The target is a NifU-like protein from Actinomycetes, possibly a single domain of it, and the binder is a nanobody (VHH).

Target sequence: MGSVAEELVAQFDTMVRRDGGAVRLVSEGPDRIEVAYRPGSAGPDCSDDVCVLPQNELATLMAETLGRRSPGTELVVTVAP

Starting nanobody: QVQLVETGGGLVQAGGSLRLSCATSGFFFRYTTMGWYRQAPGKERELVASITSDGTTNYADSVKGRFTISRDNAKNTISLEMNSLKPDDTAVYYCNIWLEFIGEPLNWGQGTQVTVSS

The predicted pose of the binder on its target:
Amino acid sequence: MGSVAEELVAQFDTMVRRDGGAVRLVSEGPDRIEVAYRPGSAGPDCSDDVCVLPQNELATLMAETLGRRSPGTELVVTVAP
Amino acid sequence: QVQLVETGGGLVQAGGSLRLSCATSGFFFRYTTMGWYRQAPGKERELVASITSDGTTNYADSVKGRFTISRDNAKNTISLEMNSLKPDDTAVYYCNIWLEFIGEPLNWGQGTQVTVSS
Repeated sequence: MGSVAEELVAQFDTMVRRDGGAVRLVSEGPDRIEVAYRPGSAGPDCSDDVCVLPQNELATLMAETLGRRSPGTELVVTVAP
Repeated sequence: QVQLVETGGGLVQAGGSLRLSCATSGFFFRYTTMGWYRQAPGKERELVASITSDGTTNYADSVKGRFTISRDNAKNTISLEMNSLKPDDTAVYYCNIWLEFIGEPLNWGQGTQVTVSS
């Protein structure tokens, strides 16, 4: 069992693992979640960097999902190795 | 925000064919299951066909053998080739996408009307 933040991070980490990426929870506050995103590389069905999920697209997907689960909570996504 | 644009609808005689297309943008496409749904007036929206990220398809019994779903991950599109159309296929057709690991739909398009006359 985990918080909304922990569940969100685990799901998106699972999604990006397909391309060697990772998402981890950095901090969780009452109205704010901070996560770190390490972008992956192109998968077997994709031969260049256009298949890497950009930070801005990950942030958009995570924010939309968070907004349905915990309205009013701010999401911050940073890129980290 | 994820945007979906359906095209290809229209008026066709029974026995005819149409090809619907749905396009989106972004780099998340390979994480998705995509599908075509339809809704006739006064009825609930029903799944017509779906295709997973790895290409596995599923069809409603009412369209098996007549409709073919396909996807082009390089162009961020899915298509529905509809053959042997019947008046009962008349509906607004919508495309939708799901992130496979999240289990929630991302968005719906505005739909495209398909009308099959007898």

Numbering runs sequentially along each chain and follows no antibody scheme. The site on the target is mostly helical, with Q11, F12, M15, V16, R18 and D19 in one stretch and E57, L61, E64, T65, R68 and R69 in another. Loop residues C51, V52, L53 and P54 complete it. The nanobody meets this surface mainly through CDR1 and CDR3.

Nothing here is assayed: every structure and every effect on binding is a model's prediction. Each round edits the incumbent, the best design so far.

## Round 1

L99V/F101P changes CDR3, where L99 lies against target F12, M15 and L61, and F101 against target T14, M15 and R18. For this variant, the predicted strength of binding persists, and the starting design remains the incumbent. V99 keeps target M15 and L61 but loses F12, while P101 trades target R18 for Q11. Both smaller residues still cover target M15, which may be enough here.

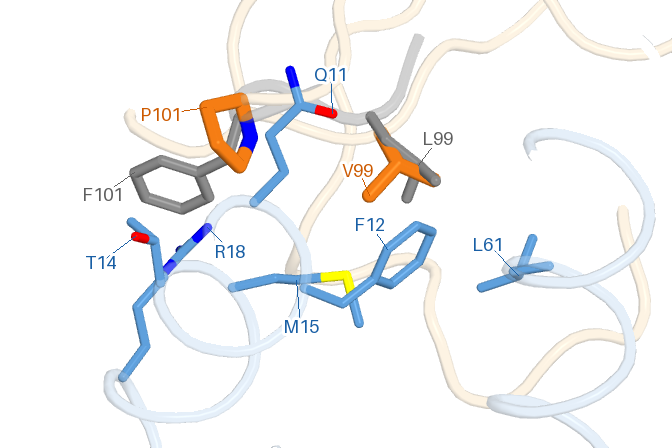
L99V and F101P near target Q11, F12, M15 and L61, with old side chains in gray, new ones in orange and target residues in blue. Each close-up shows one of several predicted models, with close polar atoms joined by dashes; the text follows the consensus of the predictions, so the two can differ.

## Round 2

F27H/E104Q spans both loops. In CDR1, F27 rests on target V50, L53, P54 and E57, with a backbone hydrogen bond to E57; in CDR3, E104 forms salt bridges with target R68 and R69. The computed verdict is beneficial, and the variant becomes the incumbent.

H27 loses target V50, keeps the backbone bond and adds a hydrogen bond to E57. Q104 only grazes target R68. Among other shifts, binder F101 gains target F12, and binder E100 loses its salt bridge to target R18. Histidine offers both a flat ring and a donor for a carboxylate, a plausible source of the gain, though the edits are not separated.

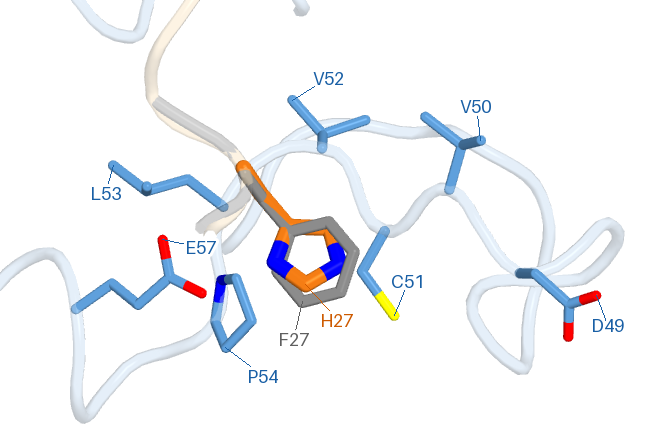
F27H beside target V50, L53, P54 and E57.

## Round 3

H27L/L99Y replaces the histidine bonded to target E57 and the leucine now touching target M15 and L61. After these edits, the binder is predicted to hold the target far more loosely than the incumbent does, and both are dropped. The model cannot place the variant reliably, so there are no new contacts to read. Leucine's side chain cannot hydrogen-bond and tyrosine may be too bulky, but either explanation is conjecture.

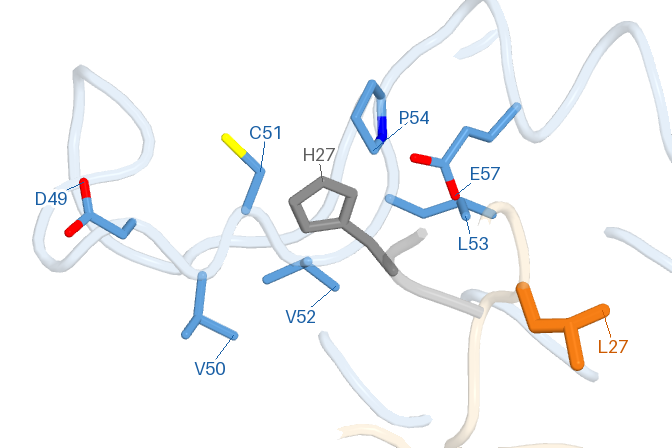
H27L laid onto the incumbent's pose, near target V50, L53, P54 and E57.

## Round 4

F28Y/Y31R alters CDR1. F28 touches target L61, while Y31 sits among target M15, R18, D19 and L53 and hydrogen-bonds to D19. Bearing these substitutions, the binder is expected to bind less strongly, so the incumbent stays.

Y28 still meets target L61. R31 keeps target M15 and L53, forms a salt bridge with D19 and bonds to the backbone of C51. Among the surrounding changes, binder R30 loses its own salt bridge to target D19. The adjacent arginines may compete for the same carboxylate, so that the new bridge merely displaces an old one.

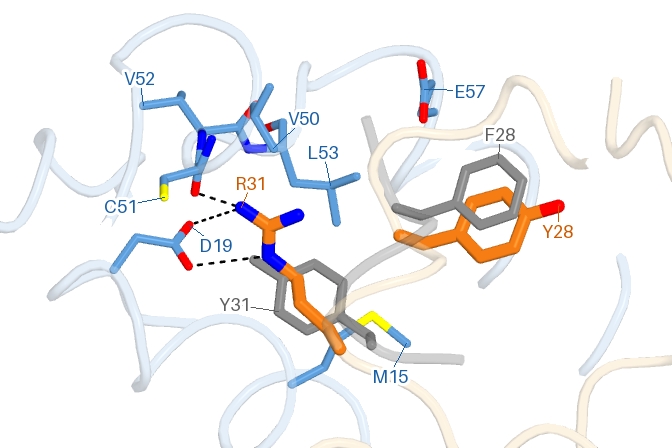
Y31R and F28Y with target M15, D19, C51, L53 and E57.

## Round 5

H27F/T52S restores phenylalanine where histidine bonds to target E57, and trims CDR2 residue T52, which has no lasting target contact. The modelled interaction suffers, and neither edit is kept. F27 regains target V50 and retains the backbone bond to E57, but the additional hydrogen bond is gone. S52 makes no steady contact, so that lost bond is the likelier cause.

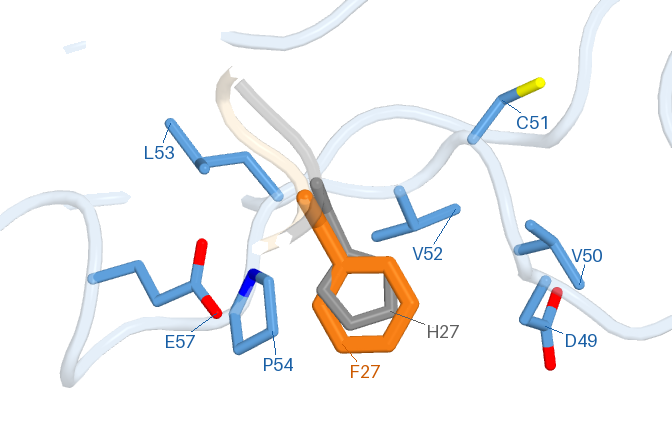
H27F beside target V50, L53, P54 and E57.

## Round 6

I102D/G103D puts two acids into CDR3. In the incumbent, I102 leans on target T65 and G103 has no regular partner. The model says the pair strengthens the interface, and both edits carry forward. D102 forms salt bridges with target R68 and R69, while D103 remains unpaired. Matching this basic patch probably outweighs the packing lost between binder Y31 and target R18, and between binder L99 and target M15. D103 could also contribute through charge or loop shape.

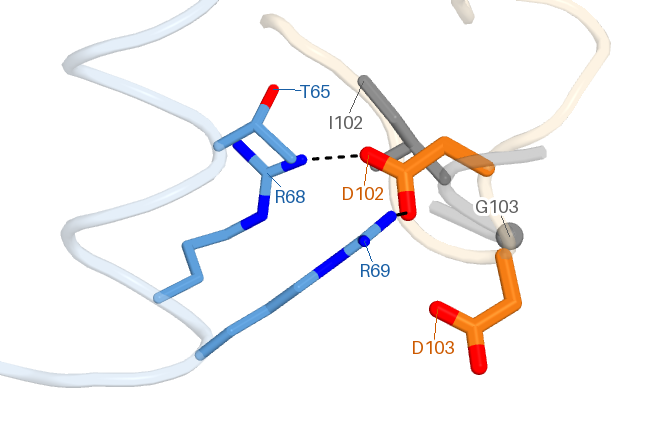
I102D and G103D with target T65, R68 and R69.

## Round 7

H27F/D102L puts hydrophobic side chains in place of the histidine bonded to target E57 and the aspartate paired with target R68 and R69. Predicted binding strength shrinks, and the incumbent stands. F27 touches target P54 and E57 without hydrogen bonds, and L102 only skims target T65, R68 and R69. Polar pairing disappears in both loops, so either loss or both could be responsible.

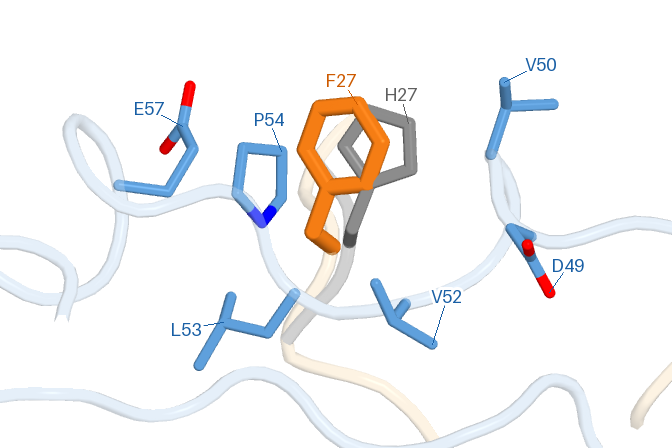
H27F near target V50, L53, P54 and E57.

## Round 8

F101L acts alone on the CDR3 ring that lies across target Q11, F12 and M15. The computed verdict is detrimental, and F101 is retained. L101 touches target Q11, T14 and M15 and gains a backbone hydrogen bond to Q11, but leaves F12. Lost aromatic packing may be the cost in this incumbent. A ring is not always required, however: proline is tolerated alongside L99V in round 1, before binder F101 has engaged target F12.

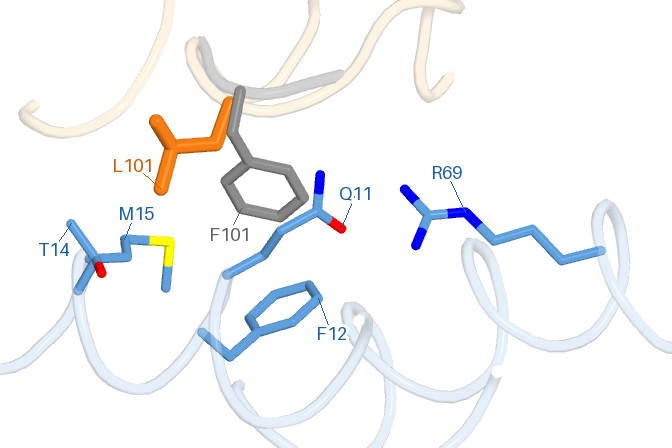
F101L among target Q11, F12, T14 and M15.

## Round 9

F28Y/Q104E adds a hydroxyl to the ring on target L61 and a charge to the residue resting on target R68. After these edits, the binder is predicted to hold on about as tightly as the incumbent, which stays. Y28 keeps the same contact, and E104 adds a salt bridge to target R68. That bridge may do little more than repay the cost of drawing the charges out of water.

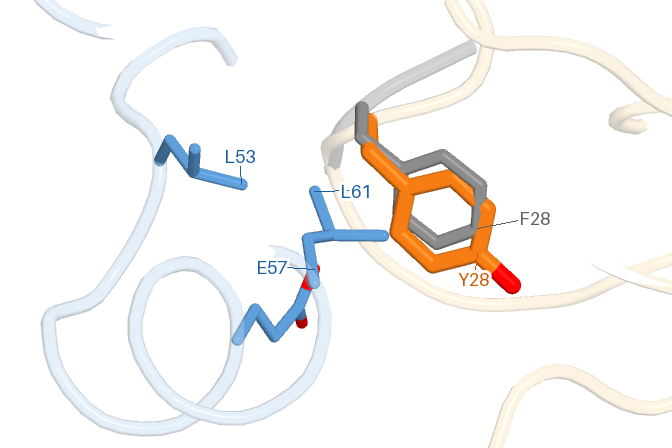
F28Y with target L53, E57 and L61.

## Round 10

G26I/F101I changes a CDR1 glycine that just brushes target E57, and the ring on target Q11, F12 and M15. With both isoleucines, the binder is expected to bind much less strongly, and the pair is discarded. I26 finds no stable partner, I101 loses target M15, and binder D102 loses its bridge to target R69. A branched side chain may strain the backbone at position 26 or fit the helix poorly at 101; their shares are unresolved.

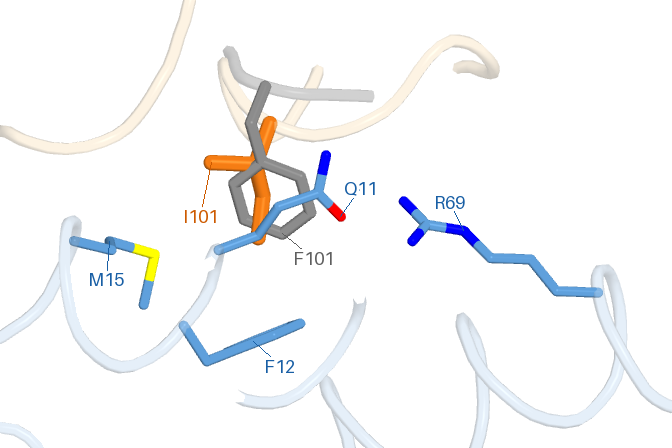
F101I with target Q11, F12, M15 and R69.

## Round 11

T32V/Q104E edits a CDR1 threonine with no consistent target contact, and the glutamine against target R68. The predicted interaction is essentially unaffected, so the incumbent is unchanged. V32 stays out of contact, E104 forms a salt bridge with target R68, and binder Q1 and V2 gain backbone hydrogen bonds to target E64. Extra polar contacts in a model need not add up to a net gain.

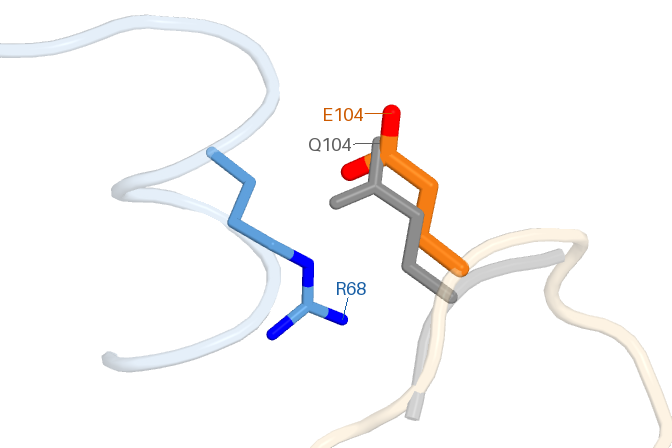
Q104E beside target R68.

## Round 12

G26M/L99F enlarges the glycine at the edge of target E57 and the leucine now on target F12 and L61. The model says this greatly weakens the interface, and neither edit survives. M26 lies against target E57 and F99 reaches target F12, M15 and L61, but binder F101 loses target M15 and binder Q104 loses target R68. The larger ring may displace its CDR3 neighbours, or CDR1 may need glycine's flexibility.

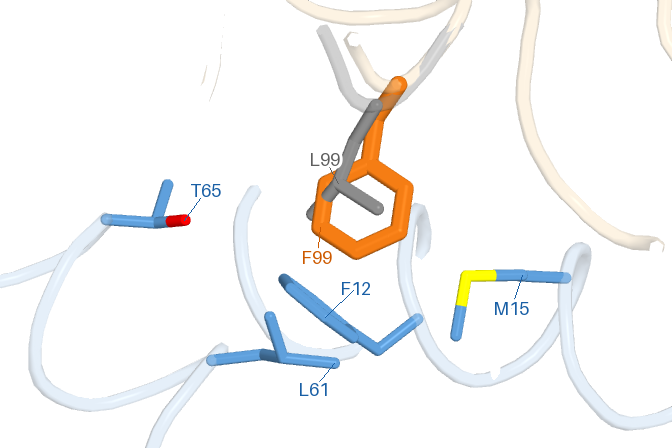
L99F among target F12, M15, L61 and T65.

## Round 13

F28Y/D54G changes the ring on target L61 and removes a CDR2 acid that has no settled target contact. Computed binding strength holds about level, and the incumbent remains. Y28 stays on target L61 and G54 engages nothing, consistent with an interface that has hardly changed.

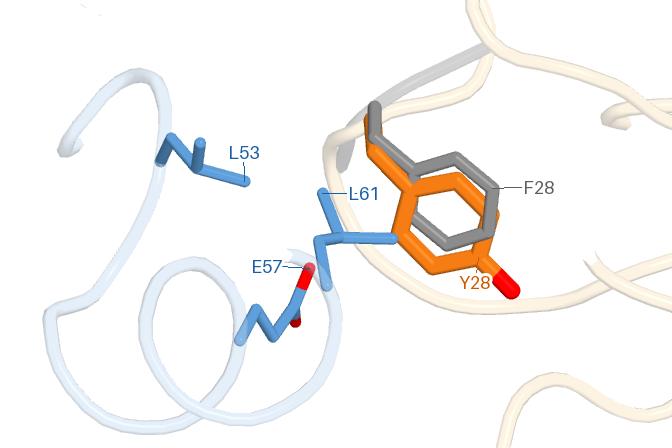
F28Y near target L53, E57 and L61.

## Round 14

W98R replaces a CDR3 tryptophan that makes no sustained contact with the target. The predicted verdict is beneficial, and R98 joins the incumbent. The arginine makes no sustained contact either. The gain belongs to this edit alone, yet the contacts do not explain it; an effect on loop conformation or overall charge is possible.

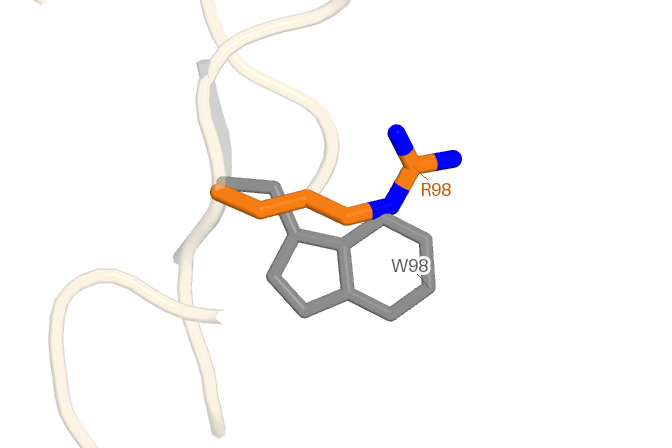
W98R, with no target residue close enough to be drawn.

## Round 15

F28Y comes by itself, at the CDR1 ring touching target L61. After the edit, the modelled grip on the target is about as tight as the incumbent's, and F28 stays. Y28 touches the same leucine, suggesting that the shared ring does the work and the hydroxyl adds little.

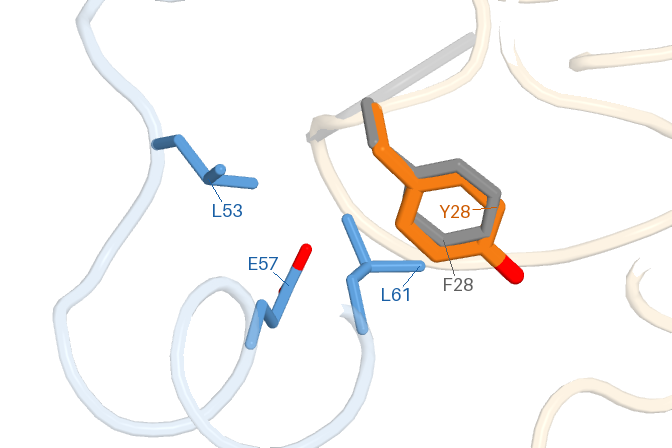
F28Y alongside target L53, E57 and L61.

## Round 16

F28Y/D54G returns, now with R98 present. F28 sits on target L61, and D54 still lacks a target partner. Bearing these substitutions, the binder has roughly unchanged predicted affinity, and neither is adopted. Y28 preserves the leucine contact and G54 makes no steady one, so both edits again appear to be tolerated.

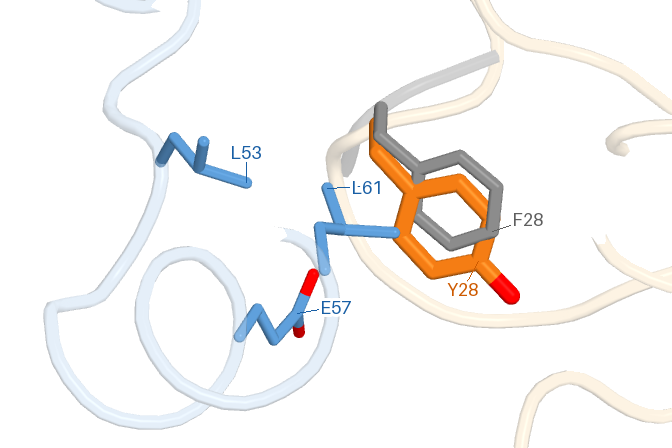
F28Y shown with target L53, E57 and L61.

## Round 17

Q104E alone swaps amide for acid at the CDR3 position lying against target R68. The computed interaction is about the same, and Q104 is kept. E104 rests on target R68, this time without a salt bridge. Together with rounds 9 and 11, this suggests that charge here matters little once binder D102 is paired with that arginine.

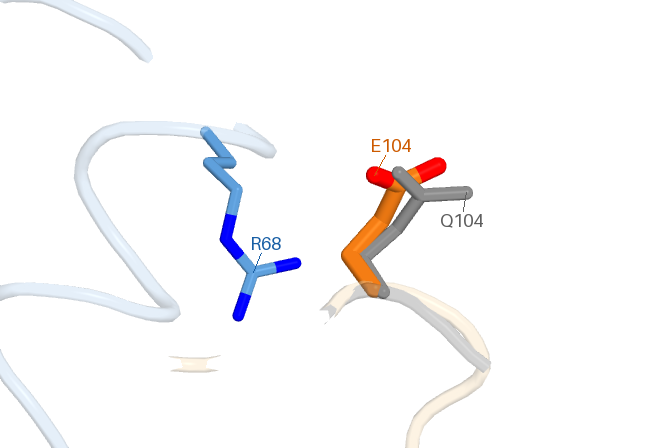
Q104E next to target R68.

## Round 18

D102L/D103R replaces the adjacent CDR3 aspartates: D102 now bridges to target R68, and D103 has no stable contact. The model says these edits weaken the interface, and the incumbent is retained. L102 only brushes target T65, R68 and R69, and R103 finds no partner, although binder P105 gains a backbone hydrogen bond to target R68. The likely cost is the lost salt bridge, perhaps compounded by positive charge near a basic patch.

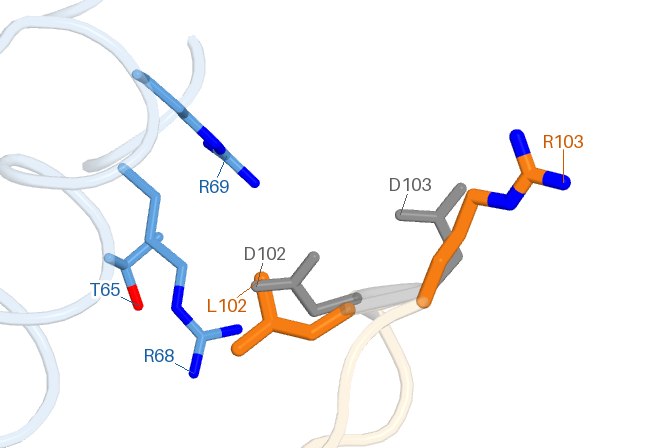
D102L and D103R with target T65, R68 and R69.

## What the predictions favor

The best design is the incumbent from round 14, carrying F27H/W98R/I102D/G103D/E104Q. It is predicted to bind far better than the start, and its interface is modelled with confidence.

Final nanobody: QVQLVETGGGLVQAGGSLRLSCATSGHFFRYTTMGWYRQAPGKERELVASITSDGTTNYADSVKGRFTISRDNAKNTISLEMNSLKPDDTAVYYCNIRLEFDDQPLNWGQGTQVTVSS

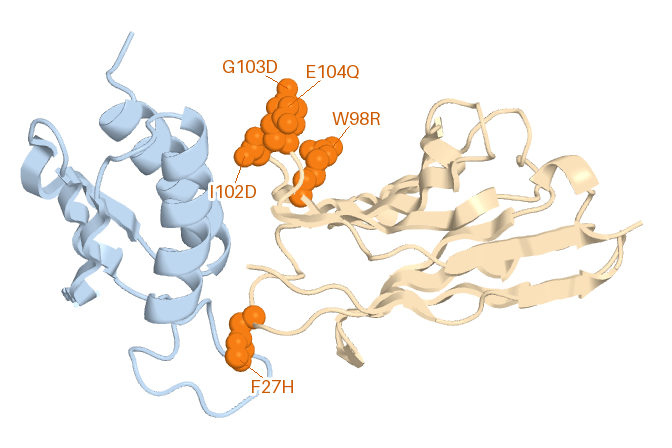
The whole final complex, with the target in pale blue, the binder in pale orange and side chains that differ from the start as orange spheres.

The predictions favor a hydrophobic centre with matched polar contacts around it. Binder F28 and L106 cover target L61, while binder L99 and F101 cover target F12 and M15. Position 28 accepts phenylalanine or tyrosine, position 99 appears to suit a modest aliphatic side chain, and position 101 prefers phenylalanine to leucine.

Around that centre, the favored binder offers H27 to target E57, R30 and Y31 to target D19, and D102 to the basic patch at target R68 and R69. The evidence for histidine at 27 and an acid at 102 is consistent, but comes from paired edits. Binder position 104 takes glutamine or glutamate, and arginine is favored over tryptophan at 98 without any steady contact.

The predictions argue against hydrophobic replacements at binder positions 27 and 102, and against arginine at 31. Bulky residues at 26, aromatic rings at 99, isoleucine at 101 and arginine at 103 are also best avoided, with the caution that each appears only alongside another edit.